Fitting a nanobody to a helical face of LP1G.18

The site on LP1G.18, a Lysinibacillus protein, poses a problem of mixed chemistry. Its helices present leucine, isoleucine and methionine side chains among lysines and acidic residues, so a binder must cover nonpolar surface while accommodating the charges around it. All structures and binding outcomes here come from computation, and none has been measured.

Target: MILVINEKESAVLALHLAIMRKSYKKLIKRDYKARRDVLMQSYDYLLEMVKEAVESENEVNEVHLDELDREVLCAVLSSYVDKLGEIDLNEEMIEQLQTMKELELRCKELMQCEHETA

Starting nanobody: QVQLQESGGGLVQAGGSLRLSCAASGSSVSDLDVGWYRQAPGKEREFVAGIFFGDITYYADSVKGRFTISRDNAKNTVYLQMNSLKPEDTAVYYCAVGTDDTDVPFYGDEGYYNYWGQGTQVTVSS

Modelled complex:
Amino acid sequence: MILVINEKESAVLALHLAIMRKSYKKLIKRDYKARRDVLMQSYDYLLEMVKEAVESENEVNEVHLDELDREVLCAVLSSYVDKLGEIDLNEEMIEQLQTMKELELRCKELMQCEHETA
Amino acid sequence: QVQLQESGGGLVQAGGSLRLSCAASGSSVSDLDVGWYRQAPGKEREFVAGIFFGDITYYADSVKGRFTISRDNAKNTVYLQMNSLKPEDTAVYYCAVGTDDTDVPFYGDEGYYNYWGQGTQVTVSS
């Protein structure tokens, strides 16, 4: 499965994966160690791929996701969009929230297609 | 407890350069999210640049391409290299760090950062 992201989406996603990493680790703290390790491996794969997309300076990049990668990404995006919707936003934050909402919808569509085909 | 000490501010002519330093103690800068903020007289404090997990950097549009944030883990210090300085860059510059997980999910919100330096004055003459 492939997530297609432009330069702006890559920059916003890389930033927010970096800042949410600590919160994600707290969220999964109660899982088994082996499960926590696999989830963080998926999280850090996503961050590395999006960071590479930012560094490439390509207008468009493709990020290859397996099933777990999609689940982690969608969980992070949904949580983040909900949190941003609860605070007063300046103009820059509104633009970033819109970008994250679009990515969330795209991620949900990928999950929905997968569930329908599986 | 994290303690922050800014240095490197001063007076410079337009077009010149300065490098600000933020020395941290009480925690490793490799584990910290570090932001630079600035405040001009009579204005709200604004985000300038930040460096986050994995050395992911982000810049305010007004400084992008002119300012560079970096960290030196051996010296436990974060730098803000400021090039092509303009009179509108005149402000007190603050270093700020986020050490704990916060429920504030945006790097530009001051509540993301729980320790702040005292600030260093940067003055750019025309």

Numbering runs sequentially along each chain, with no antibody scheme. Substitutions are always in the binder and are compared with the current lead, initially the starting nanobody.

The first round combines Asp101→Glu, Thr102→Ser and Pro105→Val in CDR3. Asp101 grazes target Lys22, Ser23 and Lys26, Thr102 has no stable contact, and Pro105 rests against target Tyr80 and Lys83. The predicted interaction is unaffected. Val105 adds target Met20, Ser102 brushes Lys26 and Glu101 has no stable partner, apparently too little net change to matter.

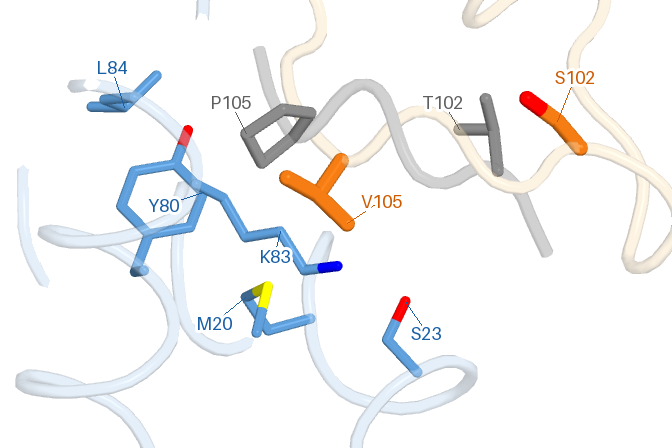
Pro105→Val and Thr102→Ser near target Met20, Tyr80 and Lys83, with old side chains gray, new ones orange and target residues blue. Each close-up shows one of several predicted models, with close polar atoms joined by dashes; the description keeps to bonds found in a majority of the models.

Next come Phe53→Thr, Phe106→Ile and Tyr112→Ala. Phe53 in CDR2 covers target Ala18, Arg21 and Leu47; in CDR3, Phe106 meets target His16 and Met93, and Tyr112 meets Ile19. With these substitutions, predicted affinity falls. The binder cannot be placed reliably, plausibly because so much aromatic surface disappears at once.

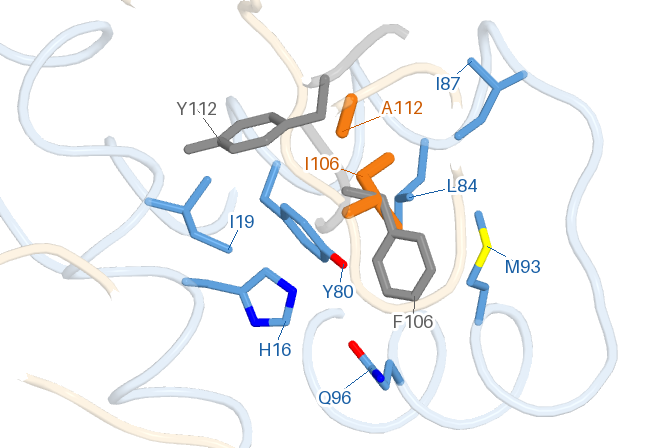
Phe106→Ile and Tyr112→Ala with target His16, Ile19 and Met93.

Tyr107→Phe removes the hydroxyl from a CDR3 residue that touches target Leu15 and hydrogen-bonds to Glu92 and Gln96. The variant is predicted to be on par with the current lead. Phe107 lies against target Leu15 and Ile19, so nonpolar contact may offset the lost bonds.

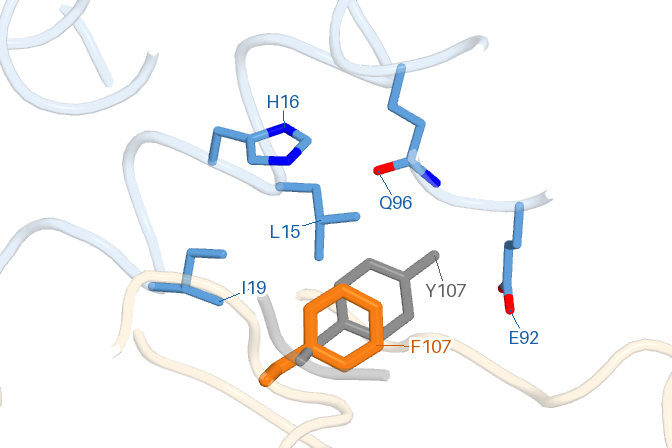
Tyr107→Phe among target Leu15, Ile19, Glu92 and Gln96.

Phe53→Leu changes only the ring covering target Ala18, Arg21 and Leu47. The modelled interaction suffers, and the pose becomes uncertain. Leucine is still hydrophobic, which suggests that a broad, flat side chain matters here.

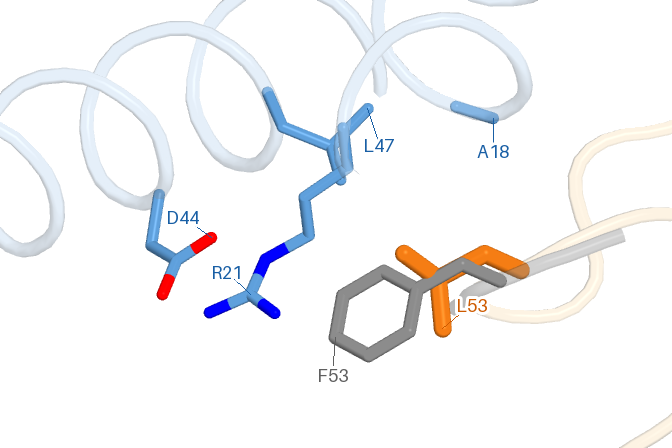
Phe53→Leu beside target Ala18, Arg21 and Leu47.

Phe106→Asp puts a carboxylate where the ring meets target His16 and Met93. Predicted affinity falls sharply, and no dependable pose emerges. Stripping water from a charge in these largely nonpolar surroundings is probably costly.

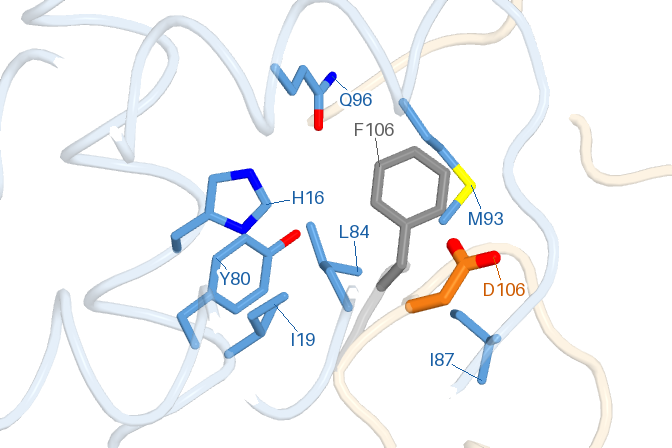
Phe106→Asp near target His16, Leu84 and Met93.

Phe52→Gly deletes a CDR2 side chain that lies across target Leu15 and Ile19. The variant is expected to bind far less well than the current lead. Its placement is unresolved, and glycine probably both uncovers the hydrophobic patch and loosens the loop.

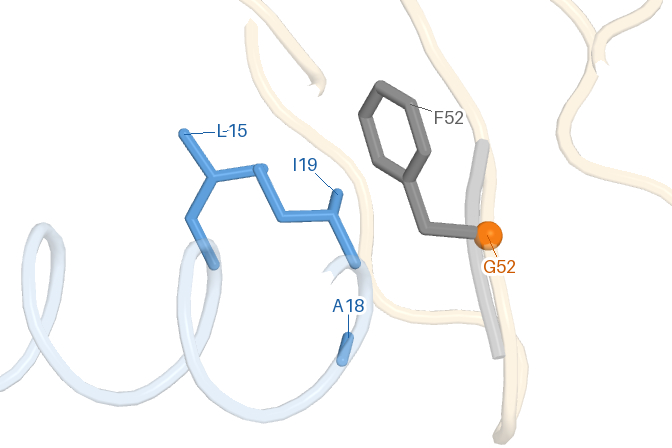
Phe52→Gly, laid onto the earlier pose, with target Leu15, Ala18 and Ile19.

Tyr112→Phe takes the hydroxyl off the ring touching target Ile19. The predicted interaction benefits, and this variant becomes the current lead. Phe112 also reaches target Lys22, while binder Asp100 gains a salt bridge to Lys25 and a backbone hydrogen bond to Lys26. A less polar ring may settle better here and help seat the loop.

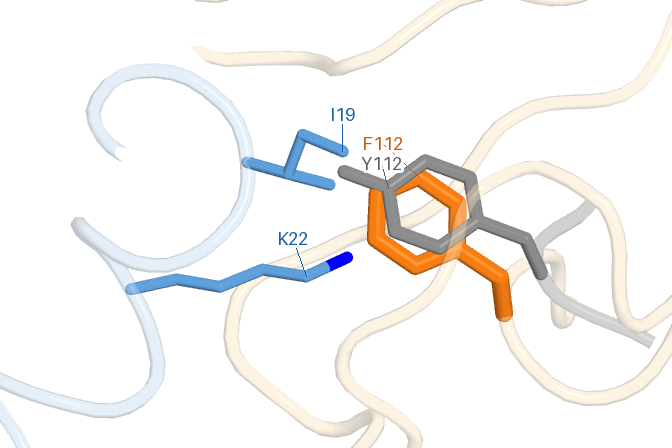
Tyr112→Phe against target Ile19 and Lys22.

Thr99→Asp alters a CDR3 residue with a backbone hydrogen bond to target Lys22. Computed affinity holds, and the lead stays. Asp99 keeps the bond, as expected for a contact that needs no particular side chain.

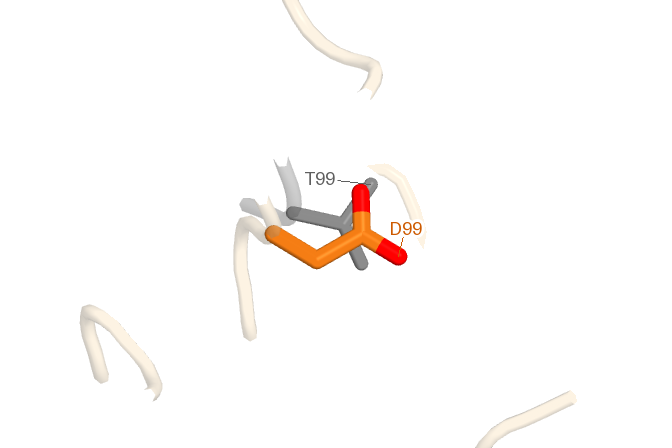
Thr99→Asp, with no target residue close enough to draw.

Asp103→His replaces a CDR3 acid that forms a salt bridge with target Lys83. The variant is predicted to be inferior to the current lead. His103 finds no lasting partner, and binder Thr99 and Asp100 lose their links to target Lys22 and Lys25. The negative charge seems to help hold this stretch against the lysines.

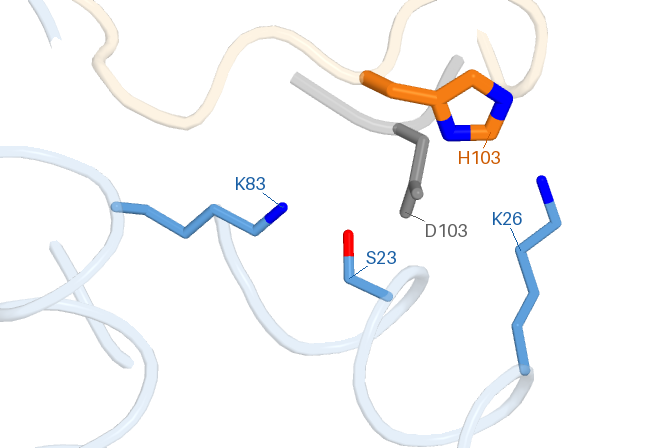
Asp103→His near target Ser23, Lys26 and Lys83.

The following round joins Gly54→Asp, Thr102→Asp and Phe106→Met. In the current lead, Gly54 bonds through its backbone to target Lys51, Thr102 hydrogen-bonds to Lys22 and Lys26, and Phe106 touches His16, Leu84 and Met93. The modelled interaction suffers badly, leaving no trustworthy pose. Losing glycine may strain CDR2, but the substitutions cannot be judged separately.

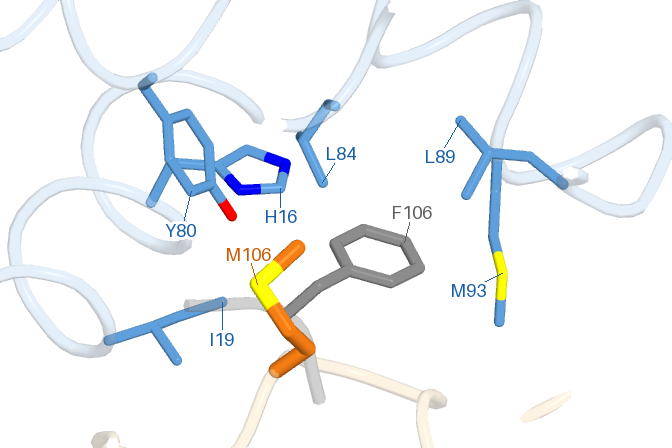
Phe106→Met, laid onto the earlier pose, near target His16, Leu84 and Met93.

Phe52→Ser, Asp100→Glu and Asp103→Trp arrive together. Phe52 touches target Leu15, Asp100 engages Lys25 and Lys26, and Asp103 pairs with Lys83. Predicted affinity drops steeply, and the binder has no settled position. This fits the earlier losses at 52 and 103, without showing what each substitution costs.

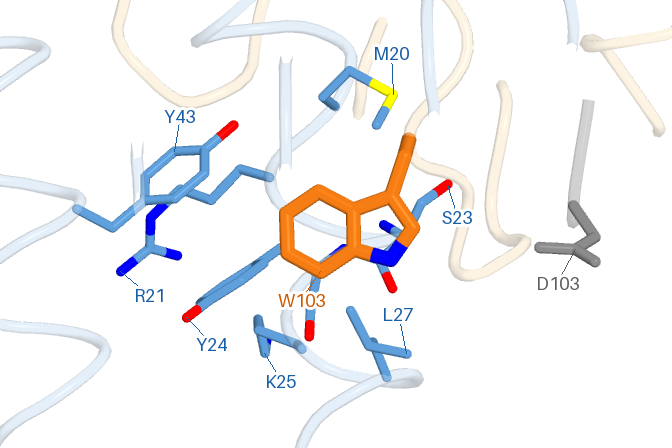
Asp103→Trp, laid onto the earlier pose, near target Met20, Ser23 and Lys25.

Pro105→Ile, Tyr107→Phe and Gly108→Leu make CDR3 more hydrophobic. Pro105 contacts target Met20, Tyr80 and Lys83, Tyr107 touches Leu15 and Ile19 and bonds to Gln96, and Gly108 has no regular partner. The variant is predicted to outperform the current lead, and all three substitutions carry forward. Ile105 keeps target Tyr80 and Lys83, binder Phe107, Leu108 and Tyr58 all reach Met93, and Asp103 pairs with Lys26. Covering the methionine is a plausible reason, though credit belongs to the combination.

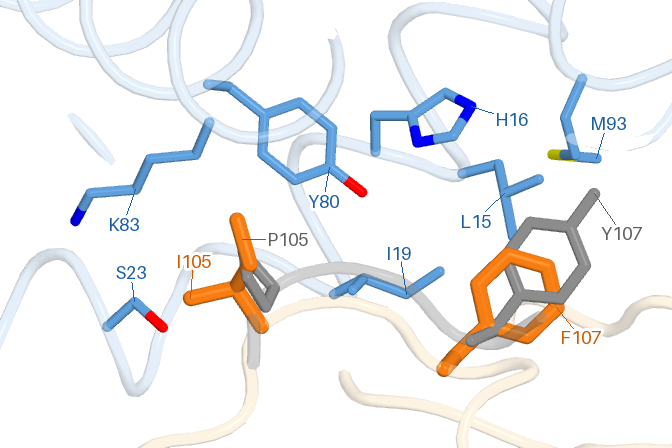
Tyr107→Phe and Pro105→Ile with target Leu15, Ile19, Tyr80, Lys83 and Met93.

Next are Tyr58→Gly, Phe107→Glu and Leu108→Ile. All three old residues touch target Met93; Tyr58 in CDR2 also meets Leu15 and bonds to Glu92, while Phe107 covers Leu15 and Ile19. The predicted interaction suffers greatly. Ile108 retains target Met93, but Gly58 only skims Leu15 and Glu107 keeps just Ile19. Losing both rings and adding charge to a nonpolar patch probably explains the drop.

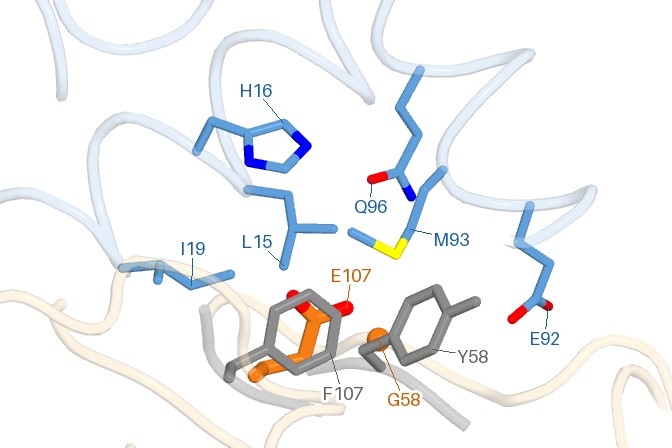
Phe107→Glu and Tyr58→Gly around target Leu15, Ile19, Glu92 and Met93.

Ile56→Val shortens a CDR2 side chain touching target Ala14, Leu15, Ala18 and Lys51. Modelled affinity holds, so isoleucine stays. Valine gives up only target Ala14, apparently a dispensable contact.

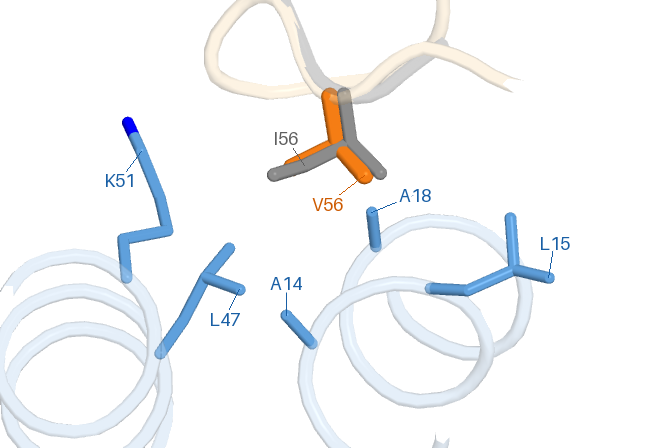
Ile56→Val beside target Ala14, Leu15, Ala18 and Lys51.

Phe106→Asn replaces a ring that now lies against target Leu84, Ile87, Leu89 and Met93. The variant is predicted to be superior and becomes the current lead. Asn106 keeps only target Met93, but binder Ile105 gains Met20 and Leu84, and Phe53 regains Ala18. The loop may seat better, though contacts alone do not explain the gain. Unlike the aspartate tried in the starting loop, asparagine is uncharged.

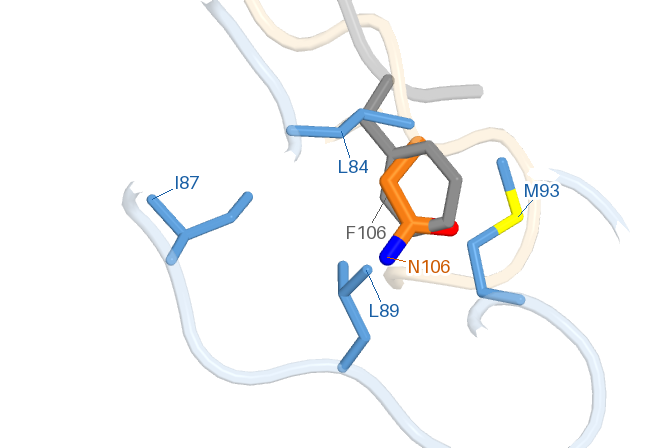
Phe106→Asn near target Leu84, Ile87, Leu89 and Met93.

Phe53→Tyr adds a hydroxyl to the ring over target Ala18, Arg21 and Leu47. The computed interaction is essentially unchanged, and phenylalanine stays. Tyrosine keeps the same partners, supporting the idea that the ring is what counts.

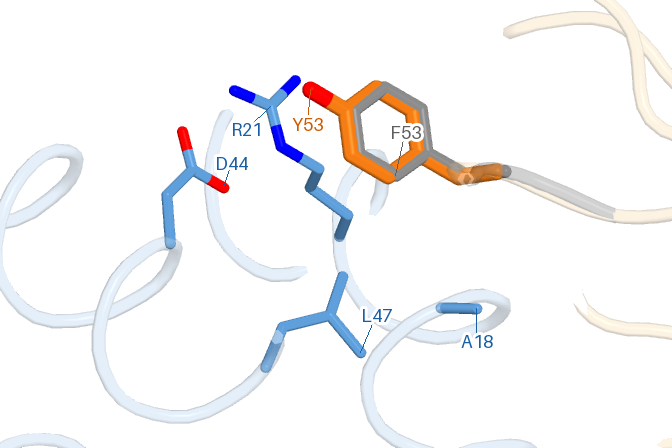
Phe53→Tyr beside target Ala18, Arg21 and Leu47.

Asn106→Tyr enlarges the side chain touching target Met93. Predicted affinity holds, and asparagine is retained. Tyr106 adds target Ile87 and Leu89, while binder Leu108 loses Glu92 and Met93, so the changes may cancel. Small size alone therefore seems not to explain the gain with asparagine.

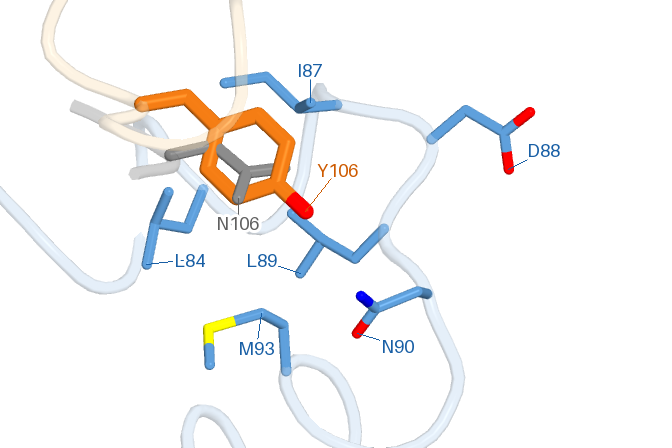
Asn106→Tyr near target Ile87, Leu89 and Met93.

Gly98→Trp adds a large ring to CDR3 where glycine only grazes target Lys22. The variant is predicted to be far inferior to the current lead. Trp98 lies against that lysine and makes a backbone hydrogen bond to it, but binder Thr99 loses its own bond there and Ile105 leaves target Met20. The bulk probably distorts the loop.

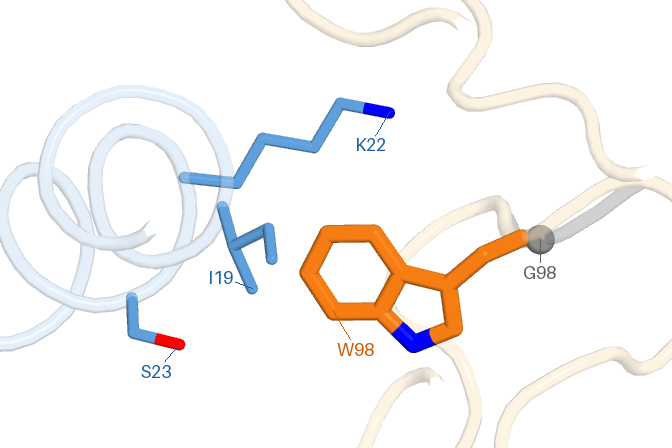
Gly98→Trp near target Ile19, Lys22 and Ser23.

The best design overall carries Pro105→Ile, Phe106→Asn, Tyr107→Phe, Gly108→Leu and Tyr112→Phe. It is predicted to bind far better than the starting nanobody, with a confidently modelled interface.

Final nanobody: QVQLQESGGGLVQAGGSLRLSCAASGSSVSDLDVGWYRQAPGKEREFVAGIFFGDITYYADSVKGRFTISRDNAKNTVYLQMNSLKPEDTAVYYCAVGTDDTDVINFLDEGFYNYWGQGTQVTVSS

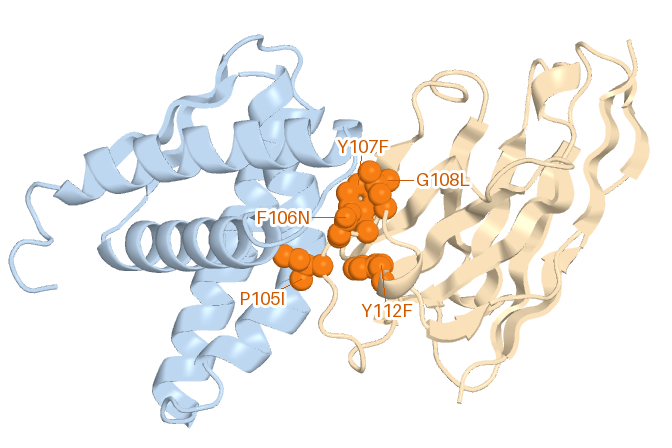
The final complex, with the target pale blue, the binder pale orange and the substituted side chains as orange spheres.

The predictions favor a binder that covers target Leu15, Ile19 and Met93 with nonpolar surface. Binder Phe52, Tyr58, Phe107, Leu108 and Phe112 supply that cover, while Ile105 extends it to target Met20, Tyr80 and Leu84; the evidence for 58, 105 and 108 comes only from combined substitutions. Position 53 prefers an aromatic ring over target Ala18, Arg21 and Leu47, position 56 accepts isoleucine or valine, and 106 does well with uncharged asparagine or tyrosine.

Around this core, the models favor keeping binder Asp103 near target Lys26 and Lys83. Binder Asp33 and the backbones of Gly54, Thr99 and Asp100 also engage target lysines, though their individual worth is unmeasured. The changes to avoid are removing the ring at 52 or 53, placing an acid at 106 or probably 107, and crowding position 98, where new contacts come with much weaker predicted binding.